The target is a plasmid stabilization system protein from Flavobacteriaceae, and the binder is a nanobody, a single antibody domain that reaches its target mainly through three loops, CDR1 to CDR3. The site poses a mixed chemical problem. Much of it is oily helix surface, which rewards buried hydrophobic side chains, but acidic and other polar groups sit among the oily ones and need suitable partners. A binder has to serve both.

Target sequence: MNVIWTPTAELSFVKELDKISKKWSINEIIDFINLVDDFVKKLELGLIEGKGSPKTNLRSFVISKQTTLYFDVFEDTQTIELLLFWNNKDNPKELKEFLNI
Starting nanobody: QVQLVETGGGLVQAGGSLRLSCATSGFTSGIVFTGWYRQAPGKERELVASIVGESNINYADSVKGRFTISRDNAKNTISLEMNSLKPDDTAVYYCNIRSIGRGGGNNWGQGTQVTVSS

Computed backbone of the complex, before any changes:
Amino acid sequence: MNVIWTPTAELSFVKELDKISKKWSINEIIDFINLVDDFVKKLELGLIEGKGSPKTNLRSFVISKQTTLYFDVFEDTQTIELLLFWNNKDNPKELKEFLNI
Amino acid sequence: QVQLVETGGGLVQAGGSLRLSCATSGFTSGIVFTGWYRQAPGKERELVASIVGESNINYADSVKGRFTISRDNAKNTISLEMNSLKPDDTAVYYCNIRSIGRGGGNNWGQGTQVTVSS
Repeated sequence: MNVIWTPTAELSFVKELDKISKKWSINEIIDFINLVDDFVKKLELGLIEGKGSPKTNLRSFVISKQTTLYFDVFEDTQTIELLLFWNNKDNPKELKEFLNI
Repeated sequence: QVQLVETGGGLVQAGGSLRLSCATSGFTSGIVFTGWYRQAPGKERELVASIVGESNINYADSVKGRFTISRDNAKNTISLEMNSLKPDDTAVYYCNIRSIGRGGGNNWGQGTQVTVSS
């Protein structure tokens, strides 16, 4: 699977790093980066699929207690588009707006 | 192809200074973590200095006030200025860059030896 980072995914990942860095040590920051890198590698290798949603291409995966990754799967082109690293404490109405659902 | 090459290691007397450089190439976007690690014989690799995102700098307690990490995006280099060196600073020093987006990943240099004599 070819994994593509959308601009929204990149920006939301950096925002999650910023939130972690304000509360936690460098070890927790590195652990979060490692955790995301591991999940992206598993997606590339087809080792995980994530949870389906009402949008047919849209899937999600709980990265940590605080963060959920949303992504689209395009089987025709063997492509995964990372859409959003969502903070689970944020307003769910904004989630639907970011994902256009 | 991403490459990291460390330079600037060597033998120095205690109280001396060294400047390590890490030349980077092949990065196209999204550096989120830049770090210098060191590994002494028989010990685990330890983080010495890091930059998270653009400007969040962290140091190990053992090097605070003596070491300075910096990044020069125009020259594609990451540096570690090491002052007031101690024999306990003797180790192989490794550059580490983590990036996201196209071509992203966890990248390591091959290391440079720093030896501090008493």

Numbers count straight along each chain as shown. All structures here are computed models, and every effect reported rests on a model's score for the interface, not on a measurement.

The target's oily surface includes F13, V14, L17, I26, I29, I30 and I33 on helices, plus W5 on a strand. Its polar groups include E10, D18, S21 and N34. In the starting model, binder V32 and F33 (CDR1) cover F13, L17, I26, I30 and I33. L47 (framework) and N58 (CDR2) rest against I26, and V52 (CDR2) meets I29. N56 (CDR2) hydrogen-bonds to S21. In CDR3, R98 pairs with N34 and I100 nestles among W5, E10 and F13. Each step below is tried on the running best, which at first is this starting design.

### Step 1: R98->L

This swap replaces a charged CDR3 side chain with an oily one. The result is a poorer predicted binder, and the running best stays as it is. R98 lies against target I33 and hydrogen-bonds to N34; L98 keeps the contact with I33 but cannot make the hydrogen bond. Losing that polar partner for N34 probably explains the drop.

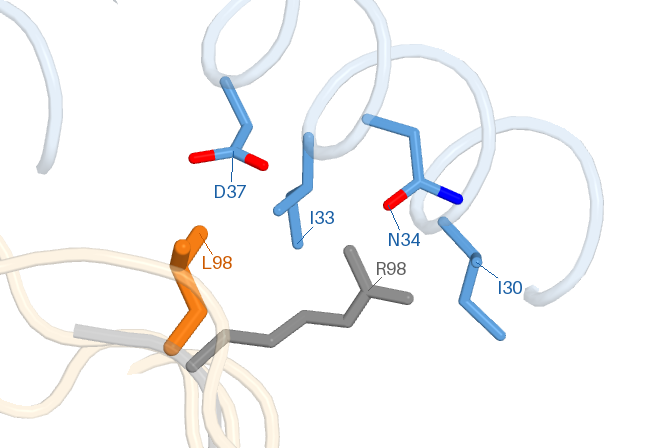
Close-up of R98->L near target I30, I33, N34 and D37, with the old side chain in gray, the new one in orange and the target's residues in blue. These views use one predicted model apiece and draw its polar contacts as dashes; a bond that most other predictions lack is treated as absent in the text.

### Step 2: V32->M

In CDR1, a compact branched side chain gives way to a longer, flexible one. Predicted binding is strongly reduced, so the swap is dropped. V32 fits against target F13 and L17, whereas the model cannot place M32 with any confidence. Both side chains are oily, so the trouble is more likely size and shape than polarity.

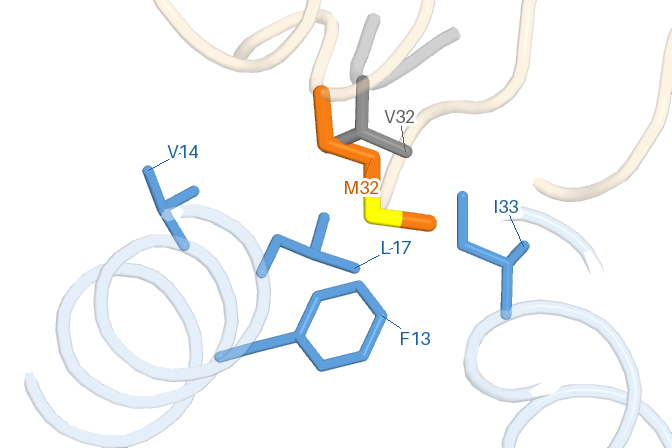
Close-up of V32->M near target F13, V14, L17 and I33.

### Step 3: S55->D

Here a small polar CDR2 residue becomes an acidic one. Predicted binding is essentially unchanged, and the running best is kept. Neither S55 nor D55 holds a lasting contact with the target, which fits the flat result: a side chain that meets nothing has little to gain or lose.

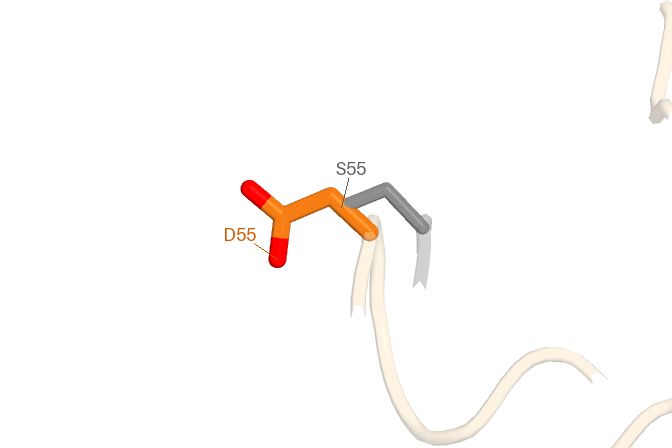
Close-up of S55->D, where no target residue is close enough to be drawn.

### Step 4: N58->H

This CDR2 swap trades an amide for an aromatic ring. It gives a better predicted binder, and H58 is carried forward in the new running best. Both N58 and H58 sit against target I26, so the contact list alone does not separate them. One possible reason is that the larger ring offers I26 more surface than the amide does.

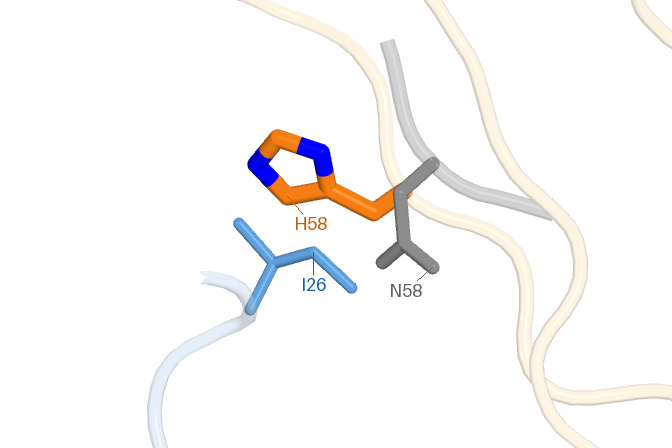
Close-up of N58->H near target I26.

### Step 5: V52->P

Still in CDR2, valine is exchanged for the rigid ring of proline. The swap makes a poorer predicted binder and is not kept. On paper the contacts grow: V52 touches target I29, P52 touches both I26 and I29, and neighboring S55 gains a hydrogen bond to D18. The contacts therefore don't explain the loss; proline's restriction of the backbone may.

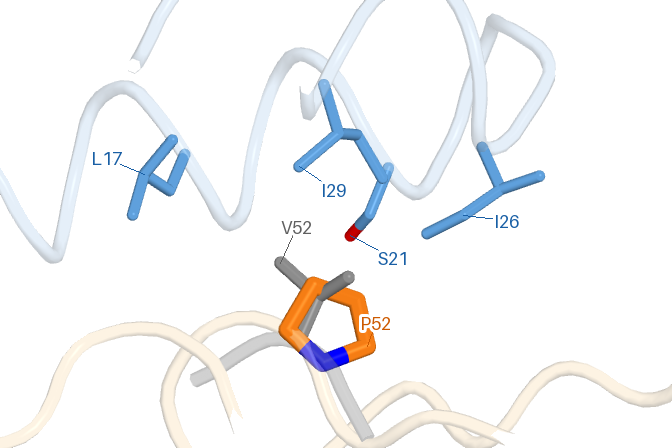
Close-up of V52->P near target L17, S21, I26 and I29.

### Step 6: I100->V

This CDR3 swap trims one carbon from an oily side chain. Predicted binding is improved, and V100 joins H58 in the running best. I100 touches target W5, E10 and F13; V100 keeps the two aromatic partners and gives up E10. Fewer contacts would not normally suggest a gain, and nothing in the contact list accounts for it.

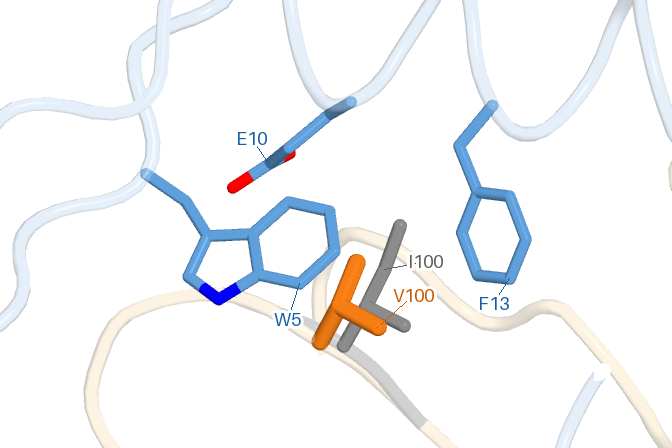
Close-up of I100->V near target W5, E10 and F13.

### Step 7: S29->Y, G30->I and G53->P

Three swaps arrive together, two in CDR1 and one in CDR2. As a set they make a poorer predicted binder, and the running best is unchanged. S29 only grazes target E10, and Y29 loses even that. G30 also grazes E10, while I30 settles against it. G53 lightly meets V14 and D18; P53 sits firmly on V14. Nearby, E54 now lies against D18, an unfavorable pairing of like charges that may contribute, and N56 hydrogen-bonds to S21. The set cannot show which swap matters most.

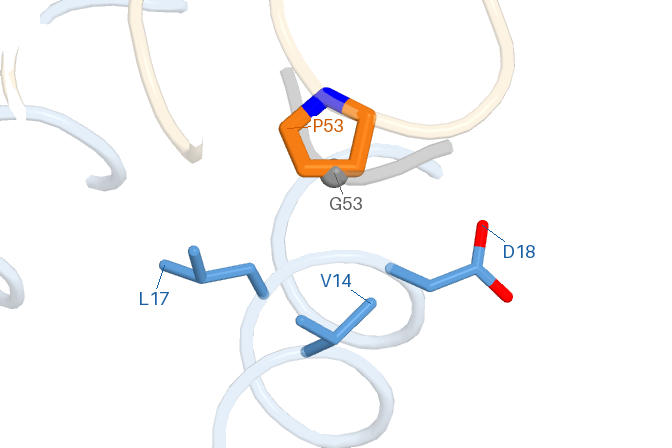
Close-up of G53->P near target V14, L17 and D18.

### Step 8: F33->R, E54->D and V100->A

This set touches all three loops: a charge replaces an aromatic ring in CDR1, an acid is shortened in CDR2, and an oily side chain shrinks in CDR3. Predicted binding is strongly reduced, and none of the three is kept. F33 covers target I30 and I33, V100 covers W5 and F13, and E54 sits near like-charged D18. In the new model, none of the three replacements has a trustworthy position. Putting a charged side chain among isoleucines is a likely part of the problem, though the swaps are not separated.

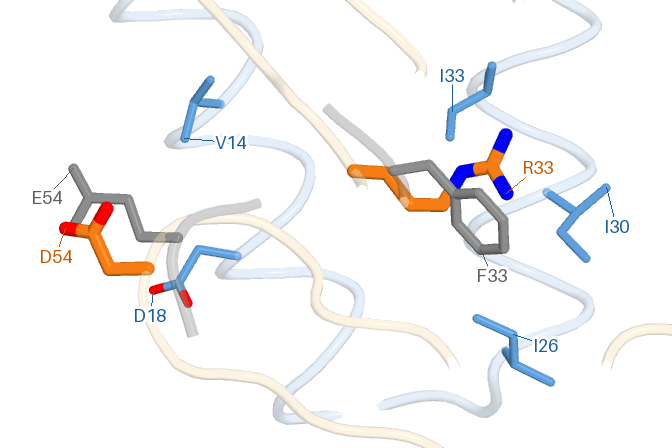
Close-up of F33->R and E54->D near target V14, D18, I26, I30 and I33.

### Step 9: S29->Y, G30->L and G53->L

The same three positions as in step 7 change again, now with leucine at 30 and 53. Predicted binding is about unchanged, and the running best stays. L30 gains contact with target E10 and V14, L53 covers V14, L17 and D18, and V52 reaches L17, while Y29 finds no lasting partner. Meanwhile N56 loses its hydrogen bond to D18 and its contact with S21. The new oily contacts may simply be offset by the lost polar ones.

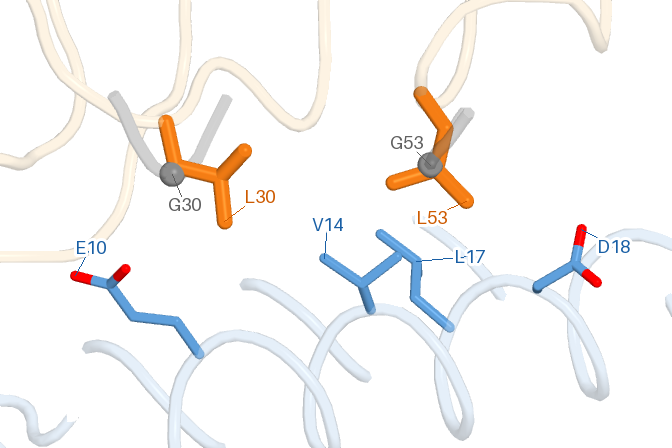
Close-up of G53->L and G30->L near target E10, V14, L17 and D18.

### Step 10: G30->P, S50->W and G101->D

One swap falls in each loop: proline in CDR1, a large aromatic in CDR2 and an acid in CDR3. The result is a much poorer predicted binder, and the set is rejected. P30 rests on target E10 and W50 on I26, and V52 gains L17 and S21. In exchange, F33 moves from I33 to I26 and H58 loses I26. D101 leaves W5 and E10 for a faint touch on D37, another acid. Bulky W50 may be crowding its neighbors, but the blame cannot be assigned.

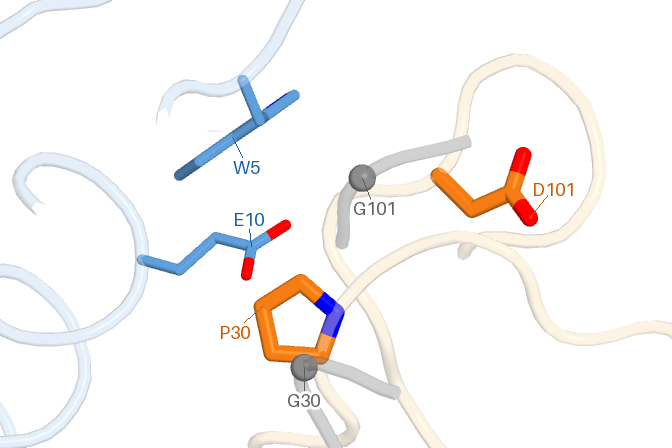
Close-up of G30->P and G101->D near target W5 and E10.

### Step 11: T28->I

A single CDR1 swap turns a small polar residue into an oily one. Predicted binding is essentially unchanged, and the swap is not carried forward. Neither T28 nor I28 keeps a contact with the target, so, as at position 55, there is little at the interface for the change to affect.

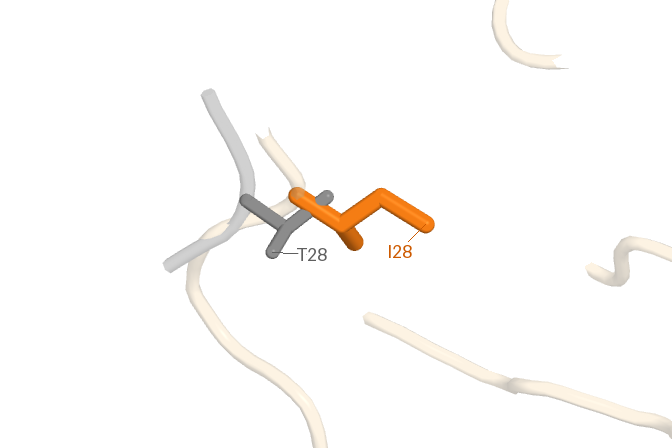
Close-up of T28->I, where no target residue is close enough to be drawn.

### Step 12: F33->H

This CDR1 swap keeps an aromatic ring but makes it smaller and more polar. It is a poorer predicted binder, and F33 remains. F33 lies firmly against target I30 and I33; H33 touches I26, I30 and I33 only lightly, although neighboring V32 picks up I33. A polar ring is probably a weaker match for this cluster of isoleucines.

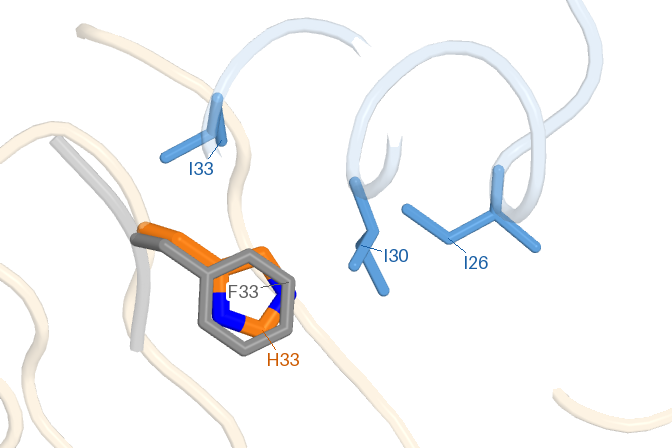
Close-up of F33->H near target I26, I30 and I33.

### Step 13: G30->A, S50->G and G101->A

Three small residues are exchanged for other small ones, one per loop. Together they reduce predicted binding, and the running best holds. A30 settles against target E10, but G50 loses a light touch on I26, and A101 loses light touches on W5 and E10. V32 gains I33 while F33 loses it. The weakened F33 contact may matter, yet the set does not reveal which swap causes it.

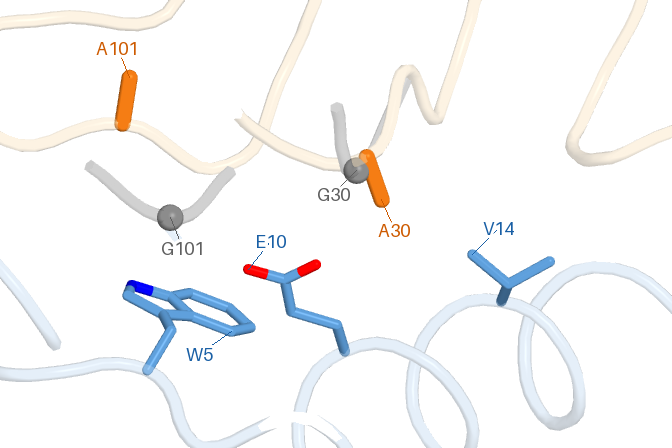
Close-up of G30->A and G101->A near target W5, E10 and V14.

### Step 14: G101->K

Now position 101 in CDR3 changes alone, from glycine to a long, positively charged side chain. The swap gives a poorer predicted binder and is dropped. This is surprising from the contacts: G101 only brushes target W5 and E10, while K101 forms a salt bridge with E10, and the backbone of G30 adds a hydrogen bond to E10. The contacts don't explain the loss; perhaps the loop needs glycine's flexibility here.

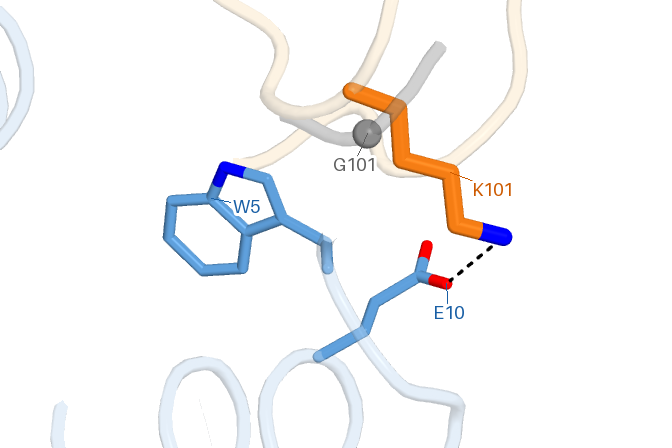
Close-up of G101->K near target W5 and E10.

### Step 15: G53->F

In CDR2, the smallest residue becomes a large aromatic one. Predicted binding is strongly reduced, and G53 stays. F53 does cover target V14, L17 and D18, where G53 has only light touches on V14 and D18. But N56 trades its hydrogen bond to D18 for one to S21. A big oily ring beside an acid is a doubtful match, and its bulk may also disturb N56.

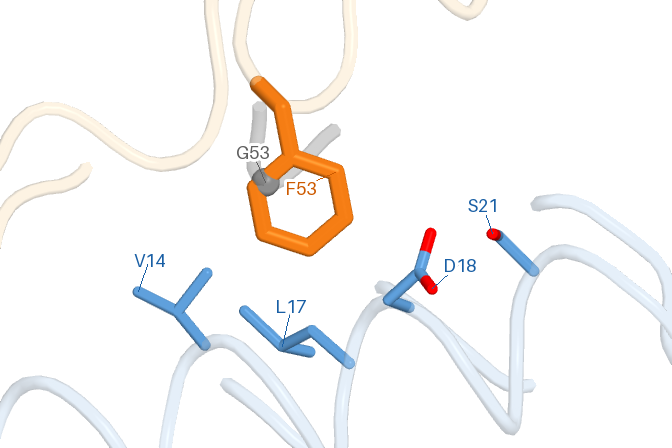
Close-up of G53->F near target V14, L17, D18 and S21.

### Step 16: G53->N, N56->Y and V100->I

Two CDR2 swaps bring in larger side chains with polar groups, and one CDR3 swap restores the original isoleucine. The set is a better predicted binder, and all three are carried forward alongside H58. The side chain of N53 hydrogen-bonds to the backbone of target V14 and also touches L17. Y56 keeps the hydrogen bond to D18 that N56 makes and spreads over D18, S21 and K22. I100 regains E10 beside W5 and F13, and V52 reaches L17. Side chains that combine polar groups with extra contact surface plausibly suit this mixed region, but the gain belongs to the set.

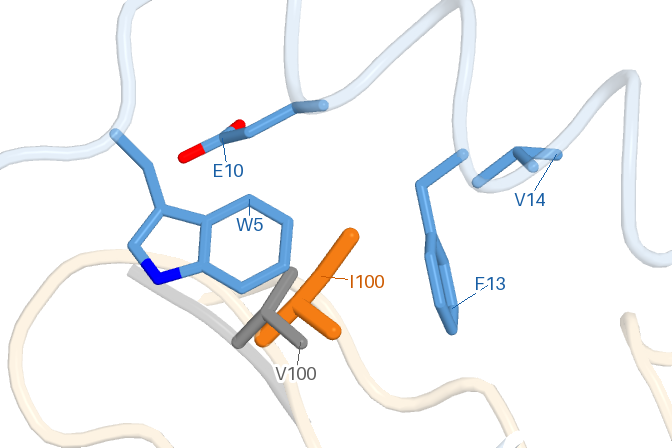
Close-up of V100->I near target W5, E10, F13 and V14.

### Step 17: S50->I

A small polar CDR2 residue is replaced by a branched oily one. This makes a much poorer predicted binder, and S50 is retained. I50 gains a firm contact with target I26, which S50 only brushes, but framework residue L47 loses its own contact with I26. The extra bulk probably displaces a neighbor that already does this job.

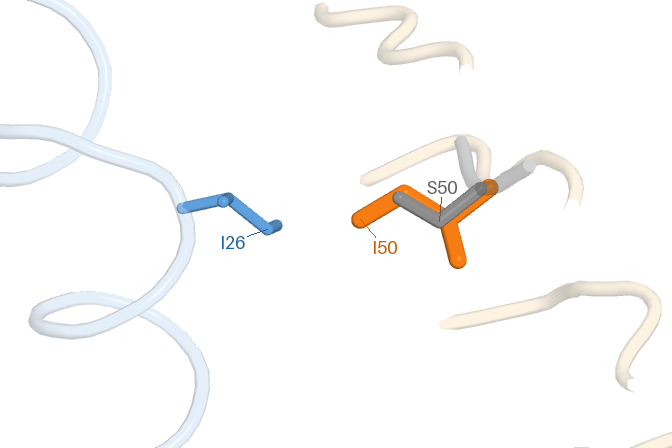
Close-up of S50->I near target I26.

### Step 18: H58->G

This swap removes the CDR2 ring introduced in step 4. Predicted binding is reduced, and H58 stays in the running best. H58 rests on target I26, whereas G58, with no side chain, holds no lasting contact. The loss of that covering surface is the simplest explanation.

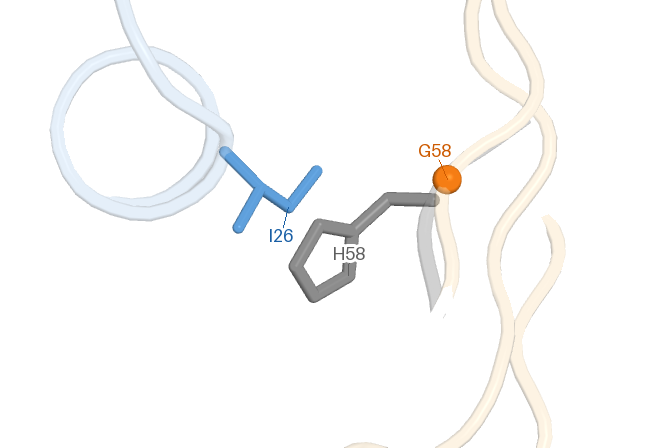
Close-up of H58->G near target I26.

### Step 19: N53->V, H58->N and R102->P

Two CDR2 swaps and one in CDR3 are made together. Predicted binding is strongly reduced, and the running best is left as it is. V53 still touches target V14 and L17 but cannot make N53's hydrogen bond to the V14 backbone. N58 keeps contact with I26. R102 has a faint contact with oppositely charged E10, and P102 has none. The lost polar interactions may contribute, in proportions the set leaves open.

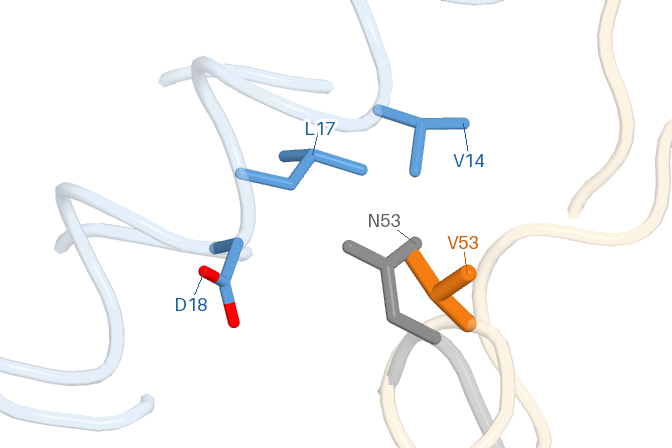
Close-up of N53->V near target V14, L17 and D18.

### The overall best

The best design is the one reached in step 16. It differs from the start by G53->N, N56->Y and N58->H, with I100 back in place, and it is a much better predicted binder than the starting design.

Final nanobody: QVQLVETGGGLVQAGGSLRLSCATSGFTSGIVFTGWYRQAPGKERELVASIVNESYIHYADSVKGRFTISRDNAKNTISLEMNSLKPDDTAVYYCNIRSIGRGGGNNWGQGTQVTVSS

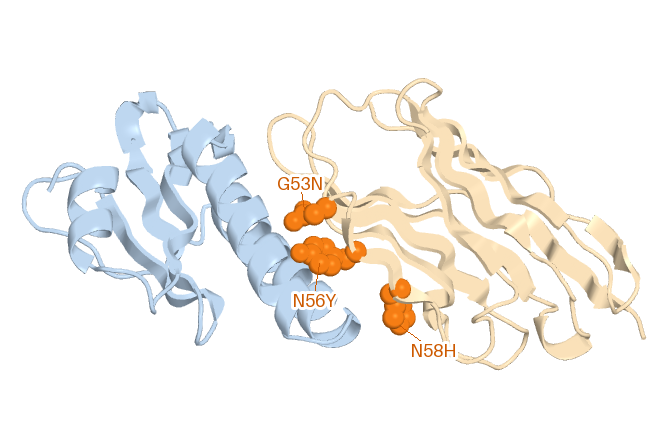
The whole final complex, with the target in pale blue, the binder in pale orange and the side chains that differ from the start (N53, Y56 and H58) as orange spheres.

### What this target wants from a binder

The predictions favor a compact oily core in CDR1. Valine at 32 and phenylalanine at 33 cover the target's F13, L17, I30 and I33; methionine at 32 and histidine at 33 each lower the prediction. L47 adds contact with I26 but is never swapped, so its importance is untested. Position 52 favors valine over proline.

Polar partners matter too. R98 is favored for pairing with N34 while lying on I33. At 58, histidine against I26 is preferred to asparagine or glycine. Asparagine at 53 and tyrosine at 56 look well suited to the V14, D18 and S21 region, though they are tested only together with a third swap. Phenylalanine at 53 is clearly disfavored.

Position 100 wants a branched oily side chain, but the choice is unsettled: valine is favored alone, and isoleucine is favored in a later set.

The predictions warn against bulk at 50, where isoleucine alone is costly, and against replacing G101, where even a salt bridge to E10 does not help. Positions 28 and 55 appear indifferent to the single swaps tried. Above all, a new contact is not automatically a gain: it has to leave its neighbors' contacts intact.